The target is a MORN repeat variant from Bacteria candidate phyla: MAGIFLEEQRLWSAKGTYIDEKGRKIKATGETEVLFKKGKITIETTMRLPVKANKMLELKNIYHVKPVKKGRHETEWESKNPTSGNFKGKFLIAGTYIVSTYISTDNKYTGFETFEFRQDGSYMNKGCLFFGDNKVSEWEMVLS
The starting binder is an antibody Fv, VH followed by VL, with each chain numbered sequentially from its first residue: VH: EVQLQQSGPELVKPGASVKVSCKASGYNFLRYSMYWVKQNHGESLEWIAYILPGDGITFYNQKFQGKATVTLDKSSSTAFMHLNSLTSEDSAVYYCARRFFGFQFWGQGTLVTVSA VL: QAVVTQESALTTSPGETVTLTCRSSTGAVGEGQFANWVQEKPDHLFSGLIGVVDYRAPGVPARFSGSLTGDKAVLTITGAQTEDEAIYFCALRLNSQWVFGGGTKLTVL

The two are predicted to dock like this:
């Protein structure tokens, strides 16, 4: 059940809340597209944040995910992003949850997020990003 | 087989409105985004907007804010684009396209002609 | 306004390899610009060839490939065929907008 996000080729729409480093609560929208091609998984994400009247900040990422091998509950991913930097991480599948932990390649940023599979077929995504010991952002998004 | 069938050509007067439809078939309409594109004379393309059919979230090219409104009807698997306050600059062929990593499938186009 | 620039026209012959380029006025084209390639054949027949740099759409011939080279996105047609005569558009995601290039008219003689 929780693995469907990594196993189904589709678009997921996202909406929820983003909290910036100053604690400001921002309504967020976005999209996530999951592509399968011959065992390779590519995830394209966009999060849109209306940070001022008539100004939209867009956070875009592409994730290259290794296939989850038969009988395993984890896989590795990496991303390269000219705006936010390069990351590597893992997806861990645990019951109704997918857990991801990750670190920037310069080791300055770490992140943690969960995707909880819900009975209506959606995911609750929660996460946070740190610079060293300091929380930089957090989010709570429903994917449907 | 994925198909996007658009409504027929429109001939309208300046100041009028038009509504272009794009009926999708051959795939799960709720799981892929729908895009709208304008092809100007001189054959250039401009992105207008896209809509996420699951929750109806839309995003627009700044140039088309206030000009175009995109909507959908889940039950008929049909996307719509409404253009208001038409001028001769709006005369063009308008396309719907399904994007998933690529702009893979396109409608046949709808010619809109704005003539006094 | 961001501008996407492509060659206006290119001529090739059957069996030759041809390279089309796509540049952004805002800077280097990387994975985060979501480069897309679209083909327009006569009578406004549009189809997507390549998505997100190098993803070949289902049914697209293997002679079409996408890549990033230097600061630009590249479409390569390896062993061009007469039916490849078309207009090729690049689209990039720039400054929260999708921007199409002006298109490259490819002639195959």
């Amino acid at each position: 059940m929780a693995g469907i996000f990594l196993e189904e080729q589709r678009l997921w729409s996202a909406k929820g809340t983003y909290i910036d480093e100053k604690g400001r609560k921002i309504k967020a929208t976005g999209e996530t597209e999951v592509l399968f091609k011959k065992g390779k998984i590519t995830i394209e994400t966009t999060m849109r944040l209306p940070v001022k009247a008539n100004k939209m900040l867009e956070l875009k990422n592409i994730y290259h995910v290794k296939p989850v091998k038969k009988g395993r509950h984890e896989t590795e991913w990496e991303s390269k992003n000219p705006t936010s930097g390069n990351f590597k991480g893992k997806f861990l599948i645990a019951g109704t949850y997918i857990v991801s932990t990750y670190i920037s390649t310069d080791n300055k940023y770490t992140g943690f997020e969960t995707f909880e599979f819900r009975q209506d077929g959606s995911y609750m995504n929660k996460g946070c990003l740190f610079f060293g010991d300091n929380k930089v952002s957090e989010w709570e998004m429903v994917l449907s | 087989e994925v198909q996007l069938q658009q409504s027929g050509p429109e001939l309208v007067k300046p100041g009028a409105s038009v509504k272009v439809s794009c009926k999708a078939s051959g795939y799960n309409f709720l799981r892929y985004s729908m895009y709208w594109v304008k092809q100007n004379h001189g054959e250039s393309l401009e992105w207008i907007a896209y809509i996420l059919p699951g929750d109806g979230i839309t995003f627009y090219n700044q140039k088309f804010q206030g000009k175009a409104t995109v909507t959908l009807d889940k039950s008929s698997s049909t996307a719509f684009m409404h253009l208001n306050s038409l001028t001769s600059e709006d005369s063009a062929v308008y396309y719907c396209a399904r994007r998933f990593f690529g702009f893979q499938f396109w409608g046949q186009g709808t010619l809109v002609t704005v003539s006094a | 306004q961001a501008v996407v620039t492509q060659e206006s026209a290119l001529t090739t012959s059957p069996g030759e390899t041809v390279t089309l380029t796509c540049r952004s006025s805002t800077g280097a084209v990387g994975e985060g610009q979501f480069a897309n390639w679209v083909q327009e054949k006569p009578d406004h027949l549009f189809s997507g060839l390549i998505g997100v740099v190098d993803y070949r759409a289902p049914g697209v011939p293997a002679r079409f490939s996408g890549s990033l080279t230097g600061d630009k996105a590249v479409l390569t047609i390896t062993g061009a065929q007469t039916e490849d005569e078309a207009i090729y558009f690049c689209a990039l995601r720039l400054n929260s907008q999708w921007v199409f290039g002006g298109g490259t008219k490819l002639t195959v003689l």

Structures and outcomes alike are computed, not measured: each effect on binding is inferred from how a structure prediction model rates the interface.

### Mutant 1: VH F59Y

The first substitution replaces VH Phe59, in CDR-H2, with tyrosine. In the starting design, which serves as the current lead, Phe59 packs against target Arg48 and makes no other contact.

In terms of predicted binding, F59Y is neither a gain nor a loss relative to the current lead, which is retained. Tyr59 keeps the packing on Arg48 and adds a hydrogen bond to the same residue. The added polar contact presumably contributes little at this position.

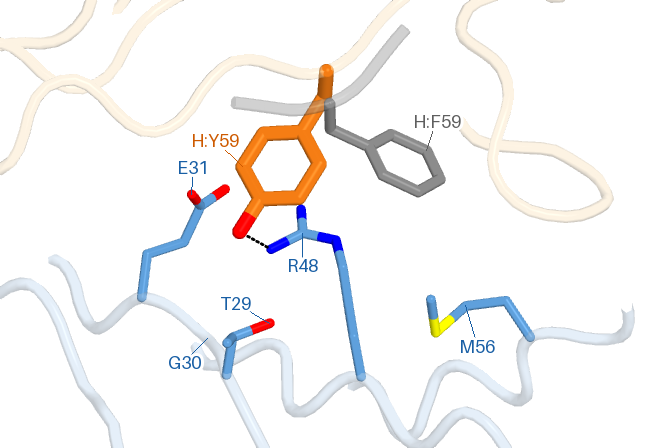
Close-up of VH F59Y, with the old side chain in gray, the new one in orange and target residues, including Arg48 and Met56, in blue. Each close-up shows one of several predicted models, with close polar atoms joined by dashes; the text follows the consensus of the predictions, so the two can differ.

### Mutant 2: VH R31G

VH Arg31, in CDR-H1, becomes glycine. The arginine forms a salt bridge with target Glu8 and packs on target Arg10, whose like charge lies close by. Its backbone also hydrogen-bonds to the backbone of target Leu11.

Set against the current lead, R31G is predicted to underperform it by a wide margin, and it is not carried forward. Gly31 keeps only the backbone hydrogen bond to Leu11; elsewhere, VL Ser96 gains a hydrogen bond to target Glu58. The likely reason is that glycine has no side chain with which to engage Glu8 or Arg10.

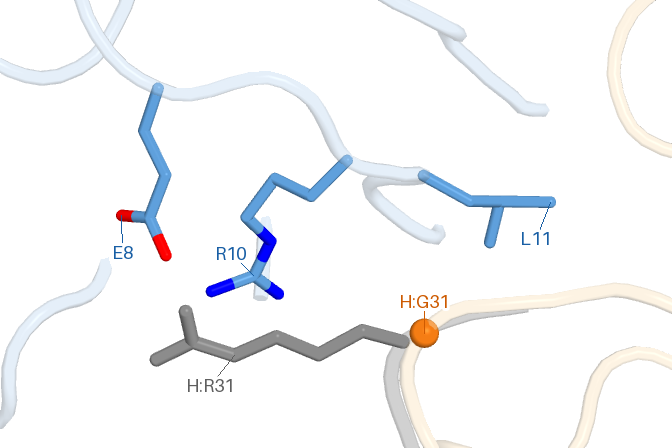
Close-up of VH R31G with target residues Glu8, Arg10 and Leu11.

### Mutant 3: VH F100G

VH Phe100 lies in CDR-H3 and packs on a broad group of target residues: Gln9, Arg10, Glu33, Val34 and Leu35. Here it is replaced by glycine.

If F100G were made, binding of this binder to the target would probably be severely compromised, so the current lead stands. The model does not place Gly100 with confidence, and no replacement contacts can be read. The loss of a large aromatic side chain from the interface is the probable cause.

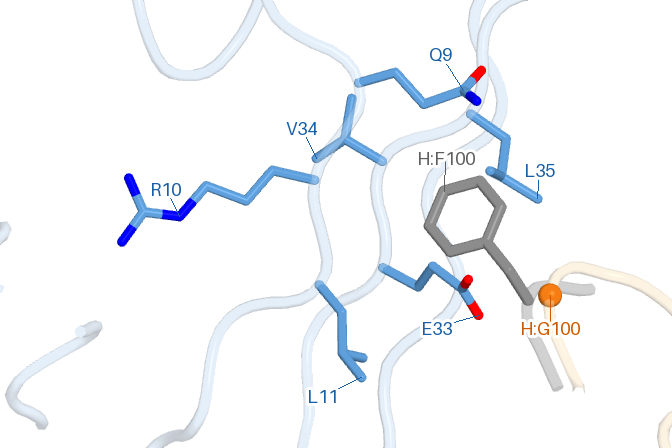
Close-up of VH F100G with target residues including Gln9, Arg10, Glu33, Val34 and Leu35.

### Mutant 4: VH Y32L

The next substitution exchanges VH Tyr32, in CDR-H1, for leucine. Tyr32 has only marginal contact with target Gln9 and Leu11.

Carrying Y32L, the binder is predicted to be strongly impaired in binding in relation to the current lead, and the substitution is dropped. Leu32 still grazes Leu11, but contacts shift elsewhere. VH Arg99 loses its salt bridge with target Glu44, VH Phe100 its packing on Glu33, and VL Arg93 its packing on Lys60. In return, VH Phe101 packs on Val34, VL Val52 packs on Glu44, and VL Ser96 hydrogen-bonds to Glu58. The direct contacts of residue 32 are too slight to explain a drop of this size; an indirect effect through neighbouring binder residues is possible.

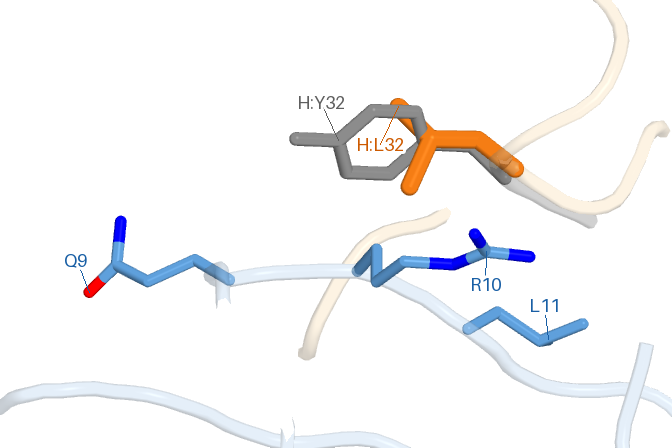
Close-up of VH Y32L with target residues Gln9, Arg10 and Leu11.

### Mutant 5: VL G32L

Attention moves to the light chain, where Gly32 of CDR-L1 becomes leucine. The glycine makes only fleeting contact with target Lys60 and Pro82.

Predicted affinity after G32L stands above that of the current lead, and this mutant takes its place. Leu32 packs on target Lys60, Asn61, Ile62 and Asn81, while its backbone hydrogen-bonds to Lys60. VL Arg93 exchanges its packing on Lys60 for a backbone hydrogen bond to the same residue. The gain plausibly comes from an apolar side chain covering a surface that glycine leaves largely untouched.

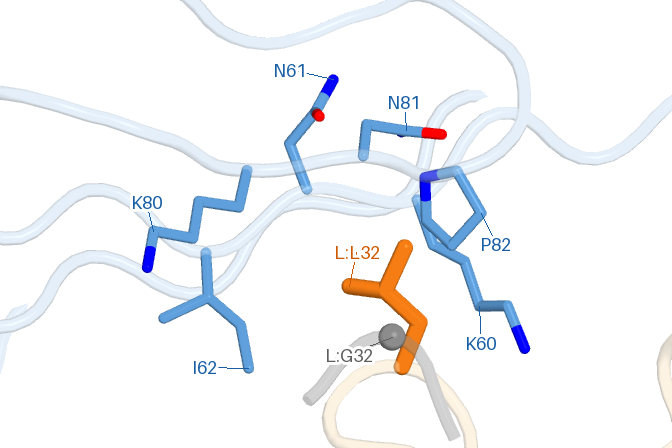
Close-up of VL G32L with target residues including Lys60, Asn61, Ile62 and Asn81.

### Mutant 6: VH F100W

VH Phe100 is now replaced by tryptophan, a larger aromatic residue. In the current lead, Phe100 packs on target Gln9, Arg10, Glu33 and Leu35.

The F100W variant is thought to leave this binder less able to bind the target, and the lead is unchanged. Trp100 packs on Gln9, Glu33, Val34 and Leu35, so it gains Val34 but loses Arg10. Aromaticity is preserved, which suggests that the bulk of tryptophan is less well accommodated here.

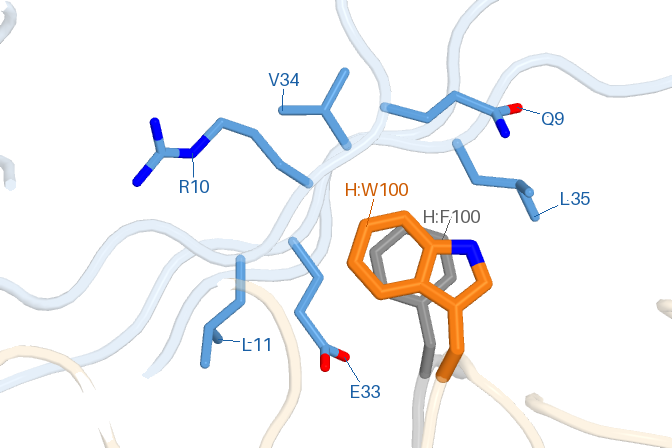
Close-up of VH F100W with target residues including Gln9, Arg10, Glu33, Val34 and Leu35.

### Mutant 7: VL V53L

VL Val53, in CDR-L2, has no lasting contact with the target. The substitution to leucine lengthens the side chain while keeping it apolar.

In terms of binding, V53L is a predicted improvement over the current lead and becomes the new one. Leu53 packs on target Ile62 and His64. VH Phe101 also gains a backbone hydrogen bond to target Glu33, whereas VL Glu31 loses its hydrogen bond to His64. The likely benefit is the additional apolar contact made by the larger side chain.

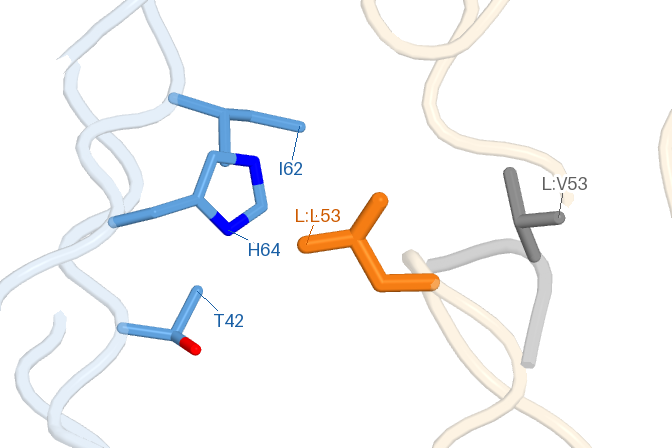
Close-up of VL V53L with target residues Thr42, Ile62 and His64.

### Mutant 8: VL E31L

VL Glu31, in CDR-L1, is adjacent in sequence to the new Leu32. In the current lead it only skims target Ile62 and His64. Leucine replaces it here, removing a negative charge.

Measured against the current lead, E31L is expected to underperform it substantially, and it is set aside. Leu31 has no reliable predicted position, so its contacts cannot be described. The weak contacts of Glu31 do not account for so large a fall, and the cause remains open.

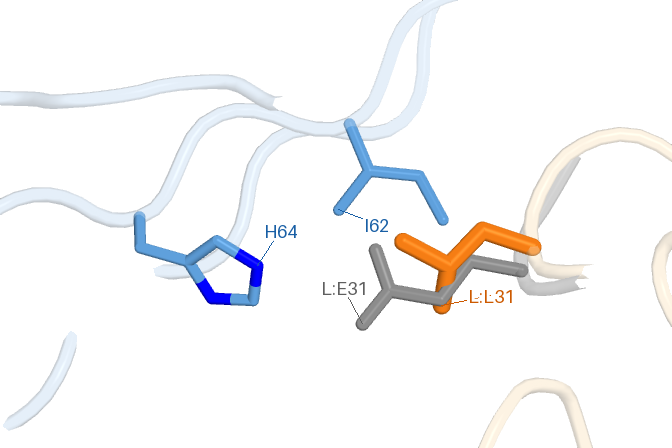
VL E31L laid onto the pose of the earlier design, with target residues Ile62 and His64.

### Mutant 9: VH R31Y

This mutant returns to VH Arg31, with its salt bridge to target Glu8, its packing on Arg10 and its backbone hydrogen bond to Leu11. The replacement is tyrosine.

If R31Y were made, binding of this binder to the target would probably be untouched, and the current lead stays in place. Tyr31 hydrogen-bonds to Glu8, packs on both Glu8 and Arg10, and retains the backbone bond to Leu11. A polar aromatic side chain thus appears able to stand in for the charged one.

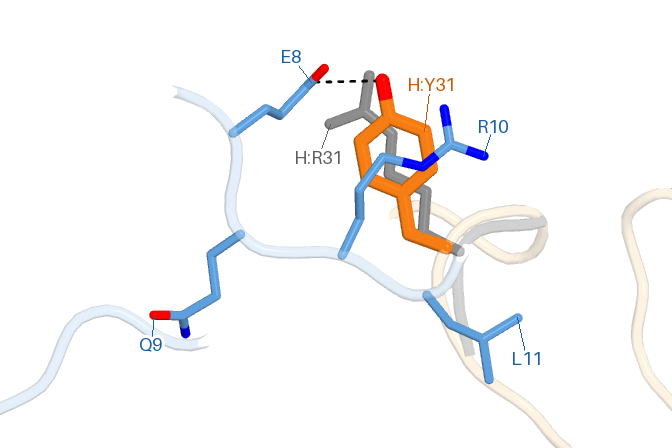
Close-up of VH R31Y with target residues Glu8, Gln9, Arg10 and Leu11.

### Mutant 10: VH R31Y + VH G54A + VL S96A

Three substitutions are combined. VH R31Y appears again, from the same arginine contacts. VH Gly54, in CDR-H2, comes only marginally near target Ser13 and Ser144, and becomes alanine. VL Ser96, in CDR-L3, packs on target Glu58, and also becomes alanine.

Carrying R31Y + G54A + S96A, the binder is predicted to be improved in binding in relation to the current lead, and the triple mutant becomes the new lead. Tyr31 makes the same contacts as in the single mutant, Ala54 packs on Ser144, and Ala96 keeps its packing on Glu58 while adding a backbone hydrogen bond to it. Since R31Y alone is level, the gain probably involves G54A, S96A or the combination, but these are not separated.

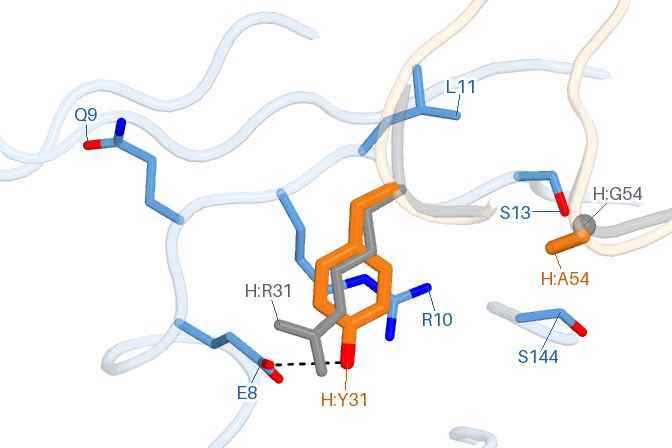
Close-up of VH R31Y and VH G54A with target residues including Glu8, Arg10, Leu11, Ser13 and Ser144.

### Mutant 11: VH F101Y + VL F34L + VL L53T

VH Phe101, in CDR-H3, packs on target Glu33, Leu35, Thr42 and Glu44 and has a backbone hydrogen bond to Glu33. VL Phe34, in CDR-L1, packs on Glu44, Lys60 and Ile62; VL Leu53 packs on Ile62. They become tyrosine, leucine and threonine respectively.

Predicted affinity after F101Y + F34L + L53T stands below that of the current lead, which is kept. Tyr101 preserves the earlier contacts, and its side chain adds hydrogen bonds to the backbone of Glu33, Thr42 and Glu44. Leu34, however, packs only on Glu44, and Thr53 has no stable contact. Elsewhere, VL Asp54 gains a salt bridge with Lys37 and VL Glu31 a hydrogen bond to His64, while VH Ala54 loses its packing on Ser144, VL Ala96 its backbone bond to Glu58, and VL Arg93 trades its backbone bond to Lys60 for packing. Reduced apolar packing on Ile62 may be responsible, although no single substitution can be blamed.

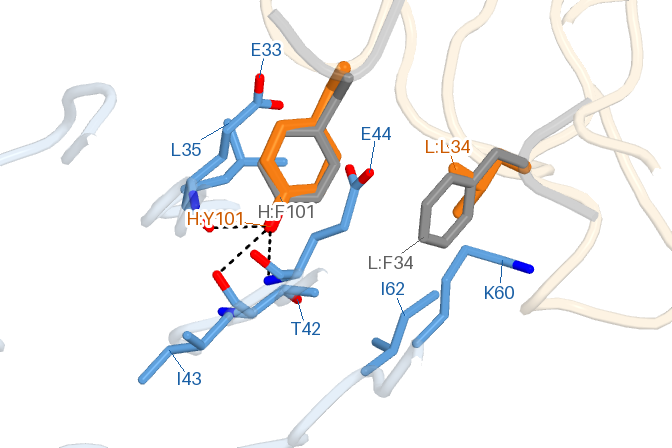
Close-up of VH F101Y and VL F34L with target residues including Glu33, Thr42, Glu44, Lys60 and Ile62.

### Mutant 12: VH D55E

VH Asp55, in CDR-H2, hydrogen-bonds to target Ser13. Its replacement, glutamate, has the same charge and a longer side chain.

The D55E variant is thought to leave this binder just as able to bind the target, and the lead does not change. Glu55 forms a salt bridge with Lys15, hydrogen-bonds to Ser144 and packs on Ser13 and Ser144. Meanwhile, VH Ile57 loses its packing on Lys15, and VL Leu53 gains a backbone hydrogen bond to Lys37. The new contacts seem merely to offset those given up.

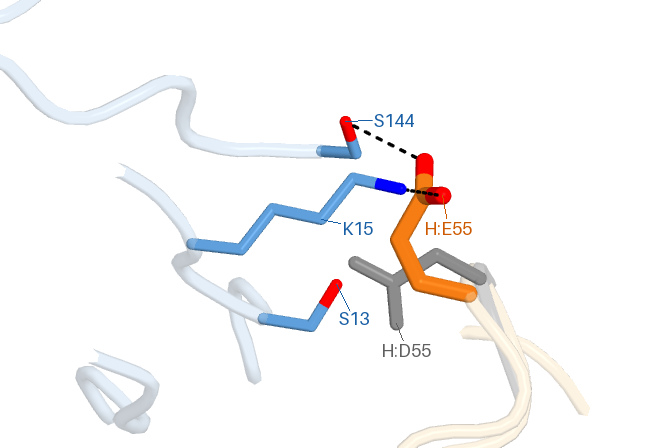
Close-up of VH D55E with target residues Ser13, Lys15 and Ser144.

### Mutant 13: VH F59M

VH Phe59, still packed on target Arg48, is replaced by methionine, which is apolar but not aromatic.

In terms of predicted binding, F59M is neither a gain nor a loss relative to the current lead, and it is not adopted. Met59 packs on Arg48 as phenylalanine does, so an aromatic ring appears unnecessary here.

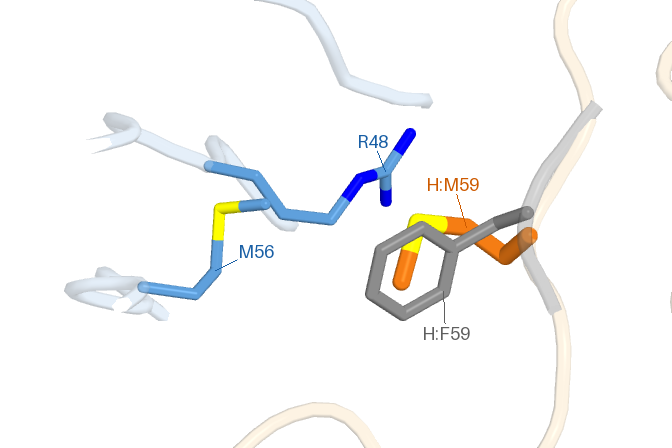
Close-up of VH F59M with target residues Arg48 and Met56.

### Mutant 14: VH Y31R

In the current lead, VH Tyr31 hydrogen-bonds to target Glu8, packs on Glu8 and Arg10, and holds the backbone bond to Leu11. This substitution restores the original arginine.

Against the current lead, Y31R is predicted to match it, and Tyr31 remains. Arg31 recovers the salt bridge with Glu8 and the packing on Arg10, again with like charge nearby, and the backbone bond persists. VL Ala96 additionally packs on Met56. The attraction to Glu8 is perhaps balanced by the proximity of Arg10.

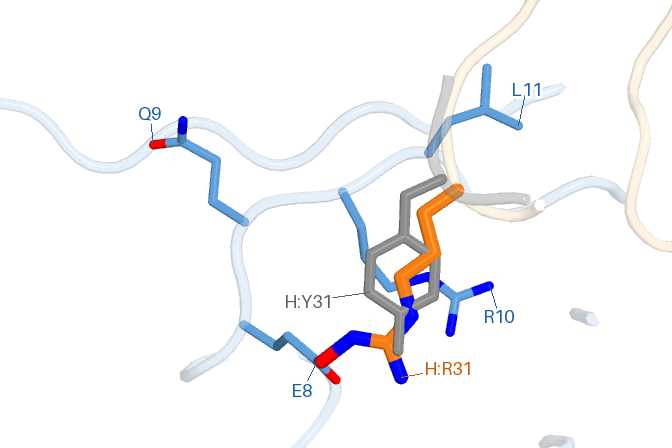
Close-up of VH Y31R with target residues Glu8, Gln9, Arg10 and Leu11.

### Mutant 15: VH A54G + VL L32G + VL A96S

Three positions revert to their starting residues. VH Ala54 packs on target Ser144. VL Leu32 packs on Lys60, Asn61, Ile62 and Asn81 and has a backbone bond to Lys60. VL Ala96 packs on Glu58 and has a backbone bond to it.

If A54G + L32G + A96S were made, binding of this binder to the target would probably be severely compromised; the lead is retained. Gly54 only brushes Ser13 and Ser144, Gly32 keeps its backbone bond but loses all packing, and Ser96 still packs on and hydrogen-bonds to Glu58. VH Phe101 also loses its backbone bond to Glu33. Loss of the leucine side chain probably contributes, since G32L is favourable alone, but the shares of the other two are unresolved.

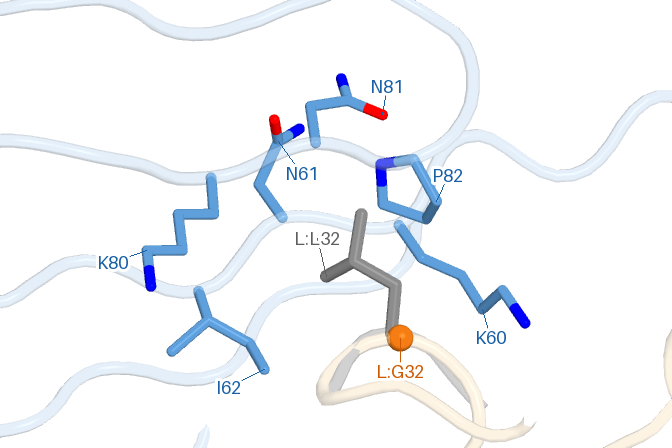
Close-up of VL L32G with target residues including Lys60, Asn61, Ile62 and Asn81.

### Mutant 16: VH Y50R + VH D55H + VL A96R

VH Tyr50, in CDR-H2, hydrogen-bonds to target Glu31 and Arg48 and packs on Glu31. VH Asp55 hydrogen-bonds to Ser13, and VL Ala96 contacts Glu58 as before. Arginine, histidine and arginine replace them.

Carrying Y50R + D55H + A96R, the binder is predicted to be strongly impaired in binding in relation to the current lead, and none of the three is kept. The model gives no trustworthy placement for any of the new side chains. An added positive charge near Arg48 may be unfavourable, but the three effects cannot be separated.

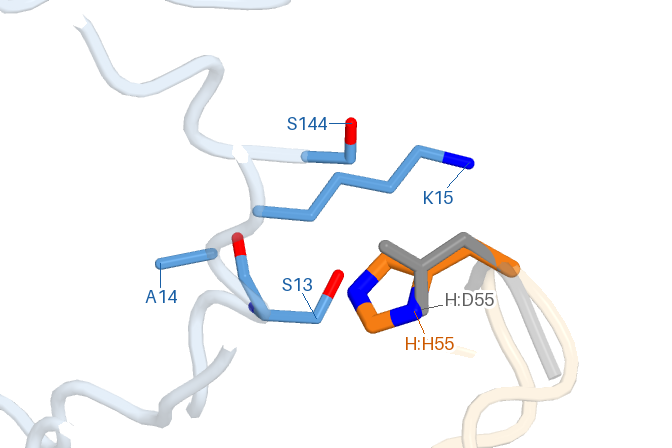
VH D55H laid onto the pose of the earlier design, with target residues Ser13, Ala14, Lys15 and Ser144.

### Mutant 17: VH F59A

VH Phe59 is finally reduced to alanine, which removes most of the side chain that packs on target Arg48.

Predicted affinity after F59A stands level with that of the current lead, which is unchanged. Ala59 makes no lasting contact, which suggests that the packing on Arg48 is dispensable.

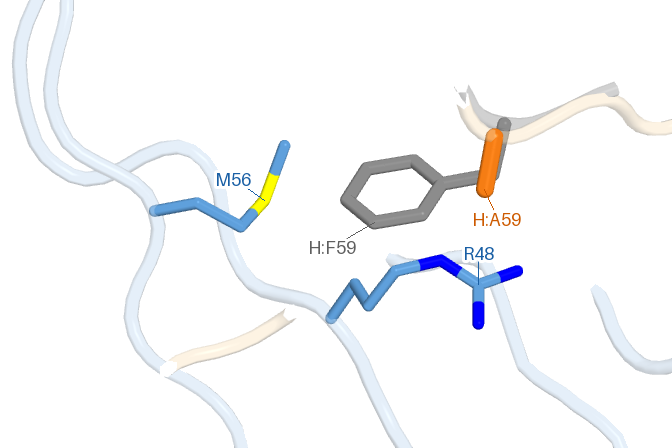
Close-up of VH F59A with target residues Arg48 and Met56.

### The final design

The best design overall is the triple mutant built on the two earlier light-chain gains. It carries VH R31Y + G54A and VL G32L + V53L + S96A, and its predicted binding is far better than that of the starting design.

The final binder, VH followed by VL: VH: EVQLQQSGPELVKPGASVKVSCKASGYNFLYYSMYWVKQNHGESLEWIAYILPADGITFYNQKFQGKATVTLDKSSSTAFMHLNSLTSEDSAVYYCARRFFGFQFWGQGTLVTVSA VL: QAVVTQESALTTSPGETVTLTCRSSTGAVGELQFANWVQEKPDHLFSGLIGVLDYRAPGVPARFSGSLTGDKAVLTITGAQTEDEAIYFCALRLNAQWVFGGGTKLTVL

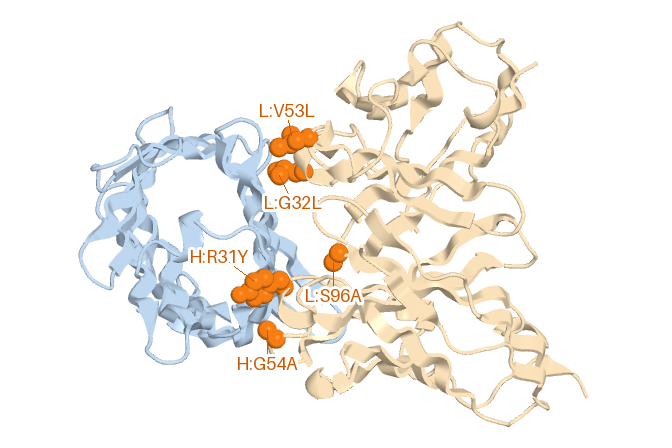
The whole final complex, with the target in pale blue, the binder in pale orange and the side chains that differ from the start as orange spheres.

### What this target favours in a binder

The predictions favour apolar side chains from the light chain over target Lys60 and Ile62. Leucine at VL 32 and at VL 53 each helps when introduced alone. VL Phe34 packs on the same region, but its replacement is tested only alongside others.

In CDR-H3, the predictions favour phenylalanine at VH 100: glycine is much worse, and tryptophan is worse despite being aromatic. VH Phe101 packs nearby, though its own importance is not isolated.

At VH 31, the side chain should engage Glu8 and Arg10. Tyrosine and arginine serve equally well, whereas glycine is strongly disfavoured. VH Tyr32 and VL Glu31 are best left in place with respect to leucine, even though their direct contacts are slight.

The target also presents several glutamates. VH Arg99 pairs with Glu33 and Glu44, and VL Arg93 with Glu58; neither arginine is varied, so their value is inferred from contacts alone. Small residues at VH 54 and VL 96 accompany a gain, but their separate contributions are unknown.

VH 59 is tolerant, with phenylalanine, tyrosine, methionine and alanine all level, and VH 55 accepts either aspartate or glutamate. The changes to avoid are glycine at VH 31, VH 100 or VL 32, and, more tentatively, the joint introduction of arginine at VH 50 and VL 96 with histidine at VH 55.